# Substitutions in a minibinder against an EthD domain-containing protein

The target was an EthD domain-containing protein from Chaetothyriales.

Target sequence: MTFHVQVLYPNDEGAKFDLDYYVKTHMPLVVEKWSKYGLKGYNVTEYKPGPDGAKPKYSTSGTLIWDKPEDVQTAMGSGDDAAAIFGDIPNFSNVQPIILSGPIVDSK

Starting binder sequence: SKKELKEKSEKKFKRALITFGNMYQYFKEKAREKFGIEISLNTFKKIVERAYLEVYEETGDPDKVSYKDIFDRIIELIEEYKKELQ

Modelled complex:
Amino acid sequence: MTFHVQVLYPNDEGAKFDLDYYVKTHMPLVVEKWSKYGLKGYNVTEYKPGPDGAKPKYSTSGTLIWDKPEDVQTAMGSGDDAAAIFGDIPNFSNVQPIILSGPIVDSK
Amino acid sequence: SKKELKEKSEKKFKRALITFGNMYQYFKEKAREKFGIEISLNTFKKIVERAYLEVYEETGDPDKVSYKDIFDRIIELIEEYKKELQ
């Protein structure tokens, strides 16, 4: 069963996010550290204003794609590998991410 | 020197706070799932500090403090926190 971990970066007043660093440096680091624990791939979404022009609640998300939720638990507890990933966040974001996870229950 | 060792430990603690702070939502959900409790960010930061100190005190050497040991200690301390609420 495909399992997604979605990492969302809040876009509150004063939030800053370096998308170029995230795409070019951070996400390759994530792949480098976590492919051995079963990370299958990722998507990065840059959010745009809604139909009313309102500022999006989140500026960016990274979706991490896994086959098994057990692999996510192993990756999160992977010691220095996880520390390298989460310790890198200040290089591109001044806010803590929101982390959501769950199985994909339908796709086409 | 002992001054350099203390400065190194303080740097590592600050890095641990950043690292585990960015994992707060993971631990918040884990606490709800495993122990049925809610943990505020402030409480979580205190747990991280205590976890770091307990692991650090085992050797007195910041180079021997592993993030895996801190991670595991955080889980243990969350369980202890549940017992304090009862």

The structures and binding effects here are all model predictions, and experiments might show something different.

## 1. N to S at position 22

The first mutant changed N to S at position 22, in the binder's first helix. N22 had hydrogen-bonded to the backbone of target F86 and rested against target F86, I89 and P97.

The mutant scored below the starting design, which remained the current lead. S22 still met target F86 and P97 but lost I89 and the hydrogen bond, and the binder shifted, altering other contacts. Serine was probably too short to reach the same backbone group.

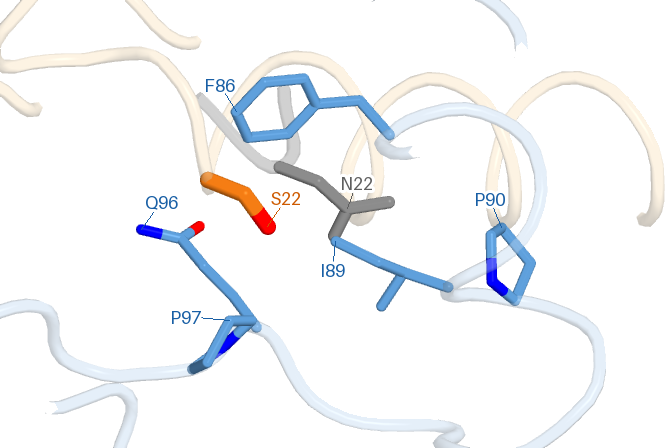
N to S at position 22, with the old side chain in gray, the new one in orange, and target F86, I89, P90, Q96 and P97 in blue. Dashes in these pictures mark polar contacts in a single prediction; the description keeps to bonds found in a majority of the models.

## 2. K to N at position 68

In the binder's third helix, K68 only grazed target G77 and G79 before it was replaced by N.

This mutant was predicted to bind far worse than the current lead and was dropped. It could not be placed reliably on the target. The faint original contacts did not explain so large a loss, though lysine's charge or its greater preference for helices may have mattered.

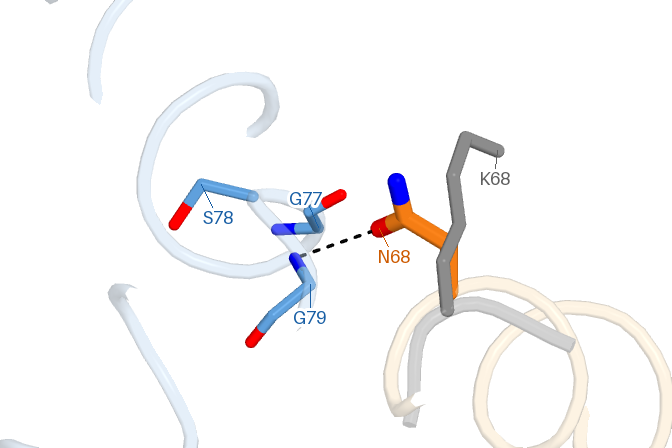
K to N at position 68, beside target G77, S78 and G79.

## 3. N to F at position 22

Changing N to F at position 22 put an aromatic ring where the binder's amide had bonded to the backbone of target F86, beside I89 and P97.

The substitution came out far behind in the prediction and was not kept. No dependable bound arrangement emerged. Phenylalanine has no side-chain group to make that hydrogen bond, and its bulk may also have crowded the site.

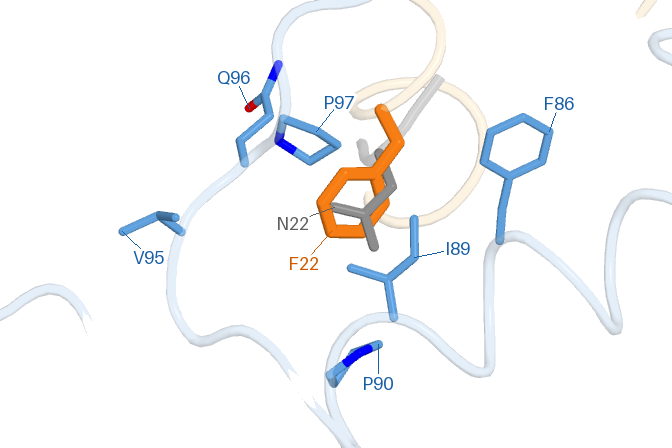
N to F at position 22, among target residues including F86, I89 and P97.

## 4. Y to R at position 81

The next substitution was Y to R at position 81, in the binder's third helix. Y81 had made no lasting contact with the target.

The mutant was superior by the score and became the current lead. R81 had no lasting contact either, but binder K30 gained a hydrogen bond to target Q73. Any benefit was presumably indirect, perhaps through the binder's surface charge or the way its helices settled together.

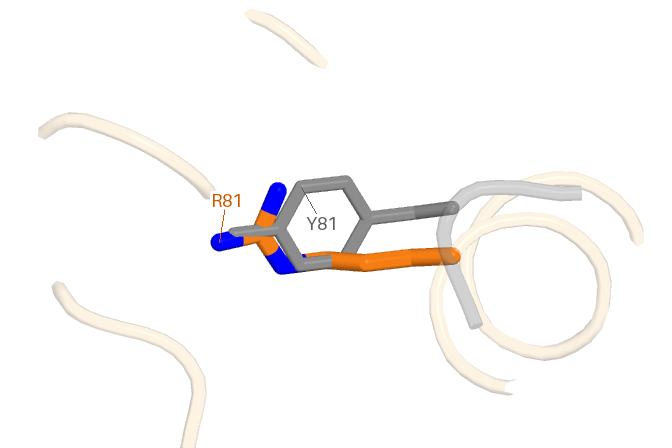
Y to R at position 81, with no target residue near enough to be drawn.

## 5. K to E at position 30

Binder K30, in the first helix, now hydrogen-bonded to target Q73. Changing K to E at position 30 reversed its charge.

The mutant scored about level with the current lead, so K30 stayed. E30 only brushed target Q73. Since the hydrogen bond vanished at no clear cost, it probably contributed little, as is common for polar contacts that compete with water.

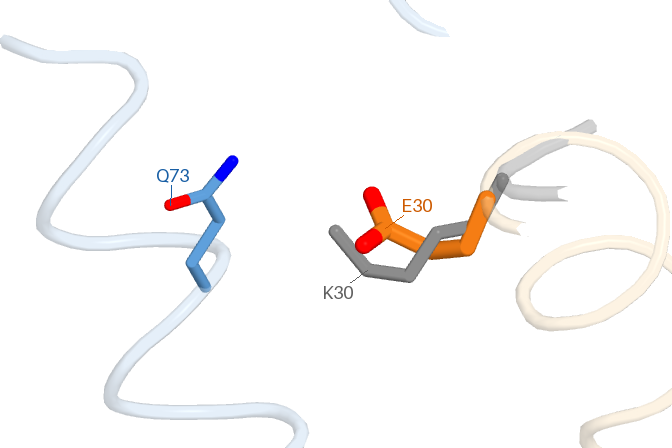
K to E at position 30, next to target Q73.

## 6. Q to R at position 25

Q25, in the binder's first helix, lay against I98 and I99 on a strand of the target. This mutant carried R in its place.

It was far inferior by the score, and the current lead was retained. The prediction gave no trustworthy placement from which to read contacts. A long, charged arginine may have been hard to accommodate against these hydrophobic strand residues.

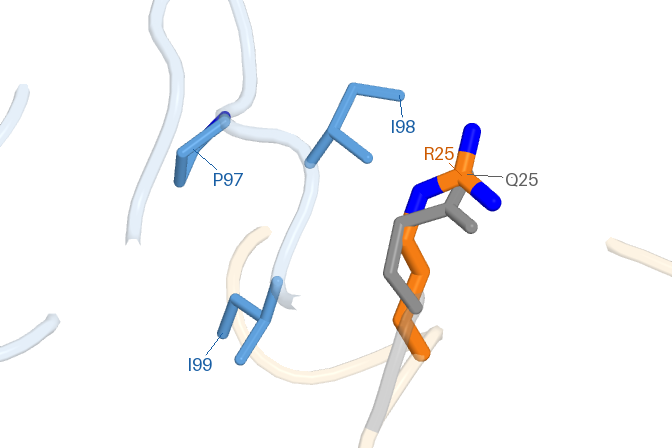
Q to R at position 25, alongside target P97, I98 and I99.

## 7. T to I at position 19

The substitution T to I at position 19 altered a first-helix residue of the binder that sat against A83, in a target helix.

The mutant came out far ahead in the prediction and became the current lead, carrying I19 along with R81. I19 kept the contact with target A83, while binder R15 gained contact with target G87 and a hydrogen bond to its backbone. Isoleucine branches like threonine but is larger and lacks the hydroxyl, so it probably suited the alanine's methyl group better. The new R15 bond may have added to the gain.

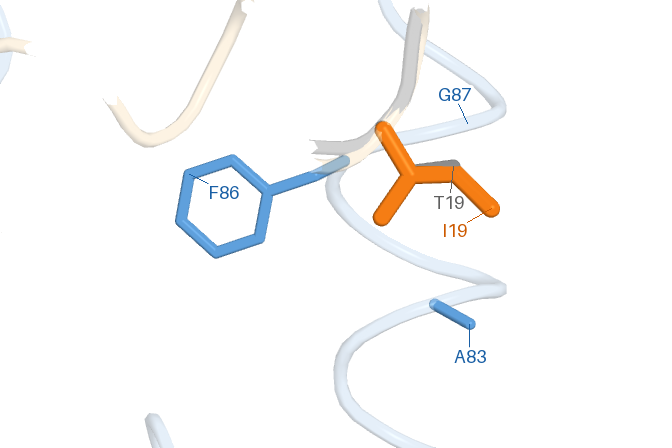
T to I at position 19, facing target A83, F86 and G87.

## 8. I to M at position 19

The binder's new I19, in contact with target A83, was next exchanged for M, another hydrophobic residue.

The result scored far below the current lead, and I19 stayed. No convincing complex was predicted. Hydrophobicity alone was apparently insufficient: threonine and isoleucine both branch close to the backbone, and that compact shape may have fitted where a long, flexible methionine did not.

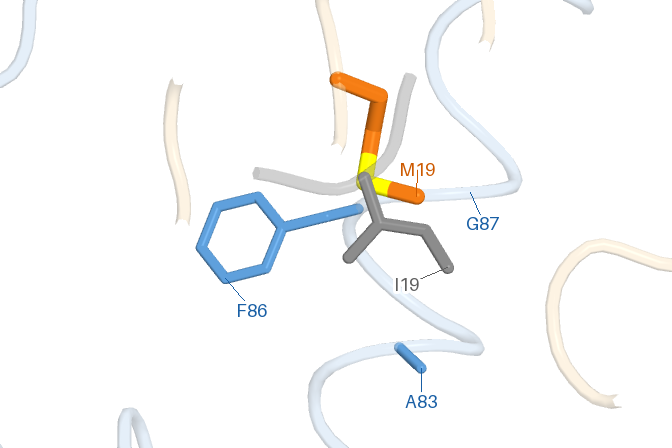
I to M at position 19, with target A83, F86 and G87.

## 9. K to R at position 30

In the current lead, binder K30 by now made only glancing contact with target Q73. Changing K to R at position 30 preserved the positive charge.

Predicted binding was essentially unchanged, and the substitution was not adopted. R30 likewise just skimmed target Q73, suggesting that arginine's extra hydrogen-bonding capacity found no useful partner.

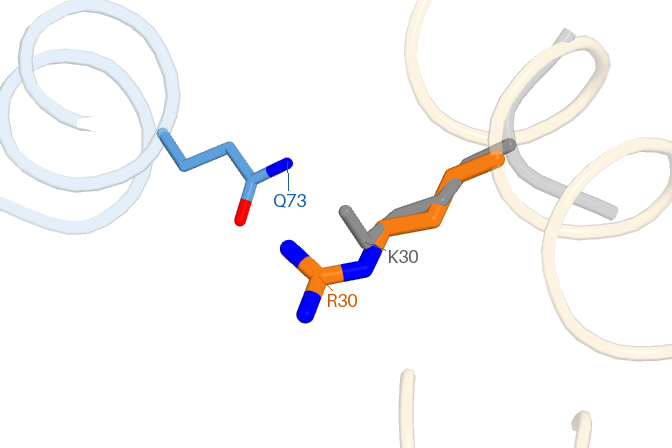
K to R at position 30, near target Q73.

## 10. N to I at position 22

This mutant changed N to I at position 22, where the binder still touched target F86, I89 and P97 and bonded to the F86 backbone.

It was predicted to bind far worse than the current lead and was set aside. I22 touched the same target residues plus Q96, but made no hydrogen bond. Binder I19 gained target F86 and G87, while binder I18 lost target P90 and binder Q25 lost target I98 and I99. The added contacts apparently could not compensate for the missing bond and the losses nearby.

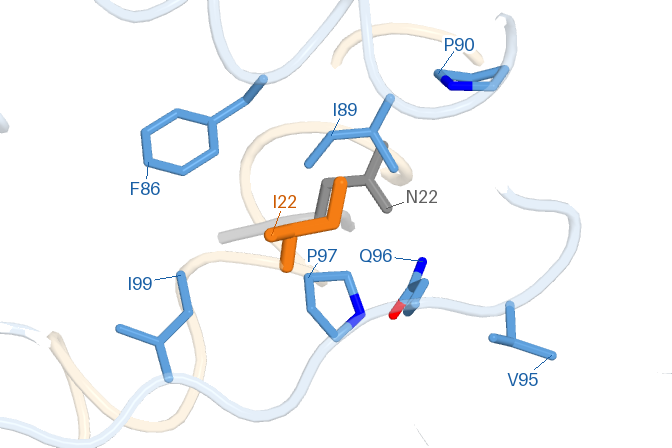
N to I at position 22, among target residues including F86, I89, Q96 and P97.

## 11. N to K at position 22

With N to K at position 22, a long, charged side chain replaced the amide that bonded to the backbone of target F86.

The mutant came out behind in the prediction, leaving the current lead in place. K22 lay against target F86 and I89 without the hydrogen bond or the P97 contact, and binder I18 parted from target P90. Lysine can donate hydrogen bonds, but its amino group probably sat too far out to stand in for the amide.

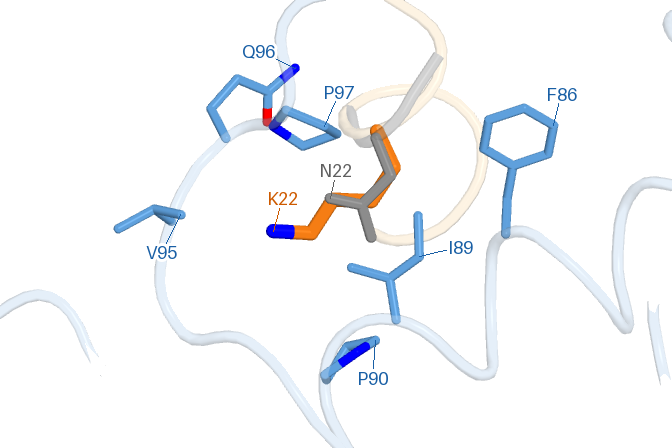
N to K at position 22, with target F86, I89, P90 and their neighbours.

## 12. N to L at position 22

Changing N to L at position 22 roughly preserved the shape of the binder residue that met target F86, I89 and P97, while removing its polarity.

By the score, this mutant was far inferior to the current lead, and it was discarded. L22 touched target F86, I89 and P90 but lacked the backbone hydrogen bond. Binder R15 lost its hold on target G87, as did binder I18 on target P90. The loss with so similar a shape pointed to the amide itself as the important feature.

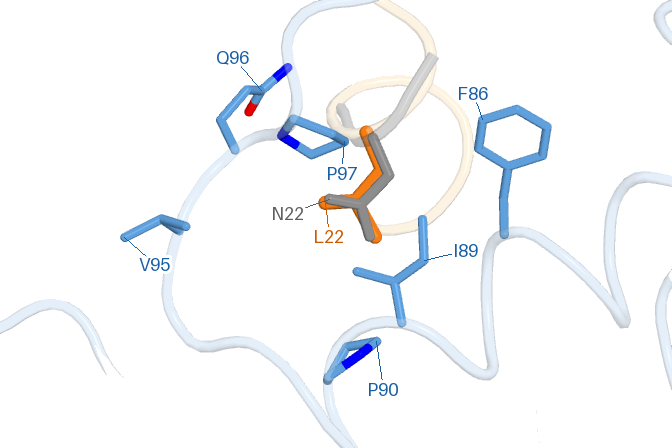
N to L at position 22, near target residues including F86, I89 and P90.

## 13. F to G at position 71

F71, in the binder's third helix, leaned on target M76 and G77. Substituting G removed its side chain entirely.

The mutant fell far behind the current lead in the prediction, so F71 was kept. G71 made no persistent target contact, and binder Y67 lost touch with target G79. The ring probably supplied important hydrophobic burial, and flexible glycine may also have weakened the helix.

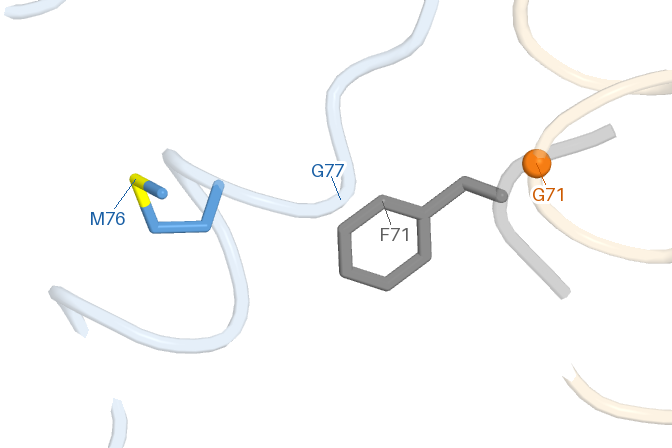
F to G at position 71, opposite target M76 and G77.

## 14. K to M at position 30

The substitution K to M at position 30 removed the charge from a binder side chain that scarcely reached target Q73.

The score was about the same, and the current lead stood. M30 had no sustained contact with the target. With K, E, R and M all performing alike, this position seemed to lie outside the working interface.

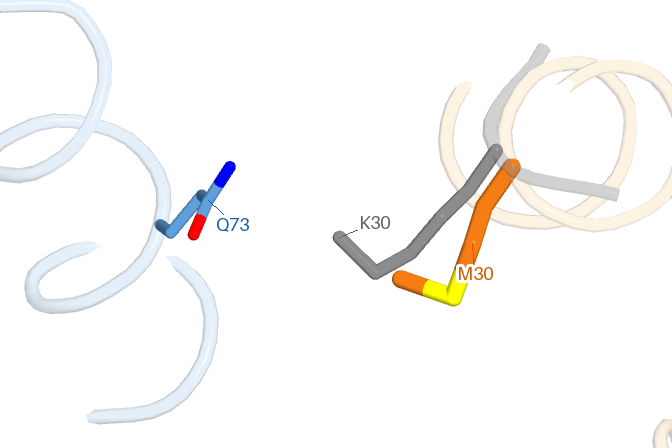
K to M at position 30, shown with target Q73.

## 15. M to I at position 23

Binder M23, in the first helix, nestled against both M76 and F86 of the target. Here it was changed to I.

Predicted binding was far worse than for the current lead, which kept M23. I23 retained target F86 but traded M76 for I99. Binder I19 and N22 gained target F86 and P90 respectively, while binder R15 lost target G87 and binder I18 lost P90. Methionine's unbranched reach probably let it span a gap that isoleucine could not.

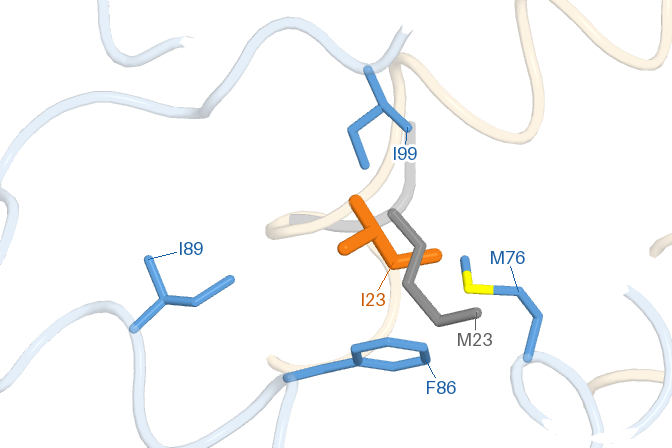
M to I at position 23, amid target M76, F86, I89 and I99.

## 16. G to Q at position 21

Binder G21, in the first helix, hydrogen-bonded through its backbone to target Q96. Changing G to Q at position 21 added a polar side chain.

This mutant scored below the current lead and was not carried forward. Q21 kept the backbone bond and gained nothing new. The contacts did not explain the decline, although glycine may have allowed an easier close approach.

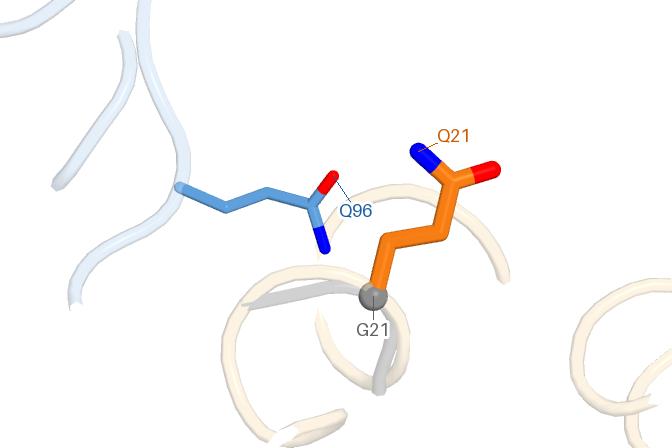
G to Q at position 21, beside target Q96.

## 17. N to V at position 22

The substitution N to V at position 22 placed a small, branched hydrocarbon where the binder had bonded to the backbone of target F86.

It scored far below the current lead, so N22 remained. V22 kept the contacts with target F86, I89 and P97 but lost the hydrogen bond, and binder Q25 separated from target I98 and I99. As with isoleucine, the missing bond was the likely cost, perhaps compounded by branching that disturbed the fit along the strand.

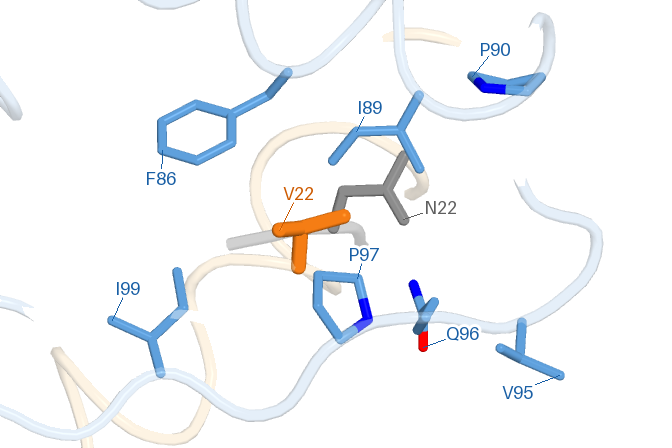
N to V at position 22, with target residues including F86, I89, P97 and I99.

## 18. Q to S at position 25

Changing Q to S at position 25 shortened the binder side chain that rested on target I98 and I99.

The mutant was predicted to bind better and became the current lead. S25 preserved those contacts and added a hydrogen bond to the backbone of target I99. A strand can leave backbone groups available for bonding, and serine's short reach probably placed its hydroxyl well for one. A close fit here would also account for the poor showing of arginine.

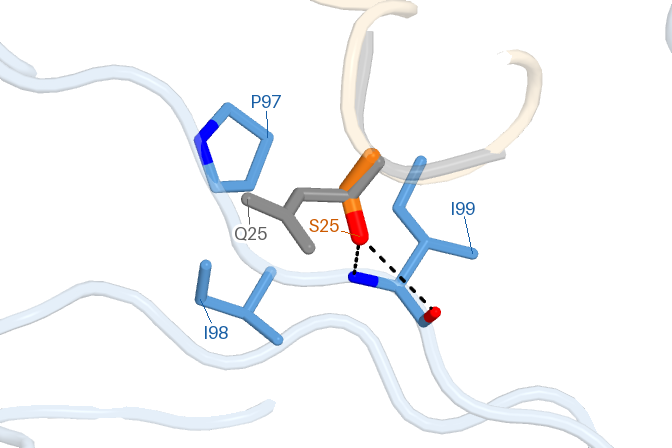
Q to S at position 25, against target P97, I98 and I99.

## The final design and what the target favored

The best design combined T to I at position 19, Q to S at position 25 and Y to R at position 81. It scored far above the start, and its interface was predicted with confidence.

Final binder sequence: SKKELKEKSEKKFKRALIIFGNMYSYFKEKAREKFGIEISLNTFKKIVERAYLEVYEETGDPDKVSYKDIFDRIIELIEERKKELQ

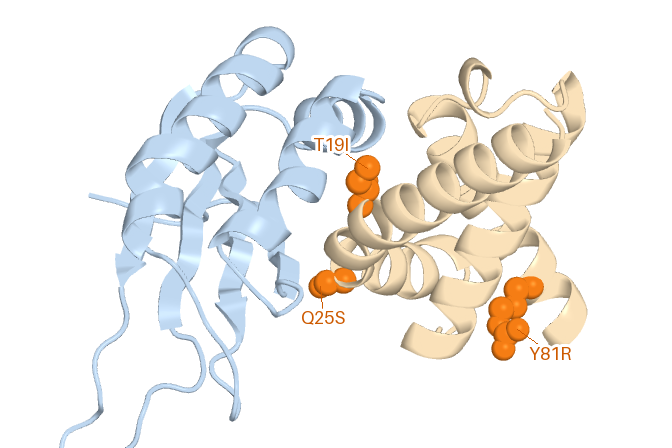
The final complex, with the target in pale blue, the binder in pale orange and the side chains that differ from the start as orange spheres.

The predictions favored a binder whose first helix combined closely fitted hydrophobic contacts with hydrogen bonds to the target's backbone. Those bonds ran from binder N22 to target F86, from binder S25 to target I99 and from binder R15 to target G87. Asparagine outperformed every alternative tried at position 22, and a small polar side chain did best at position 25.

For the hydrophobic contacts, the predictions preferred a branched I19 against target A83 and an unbranched M23 across target M76 and F86. In the third helix they favored the ring of F71 over target M76 and G77. Binder I18, Y26 and Y67 also lined the interface but were never varied. Binder G21 and K68 were best left alone, position 30 tolerated every residue tried, and R81 seemed to help from a distance.

The changes to avoid, by these predictions, were replacing N22, especially with a hydrophobic residue, putting a long, charged side chain at position 25, stripping the ring from position 71, and treating isoleucine and methionine as interchangeable at positions 19 and 23.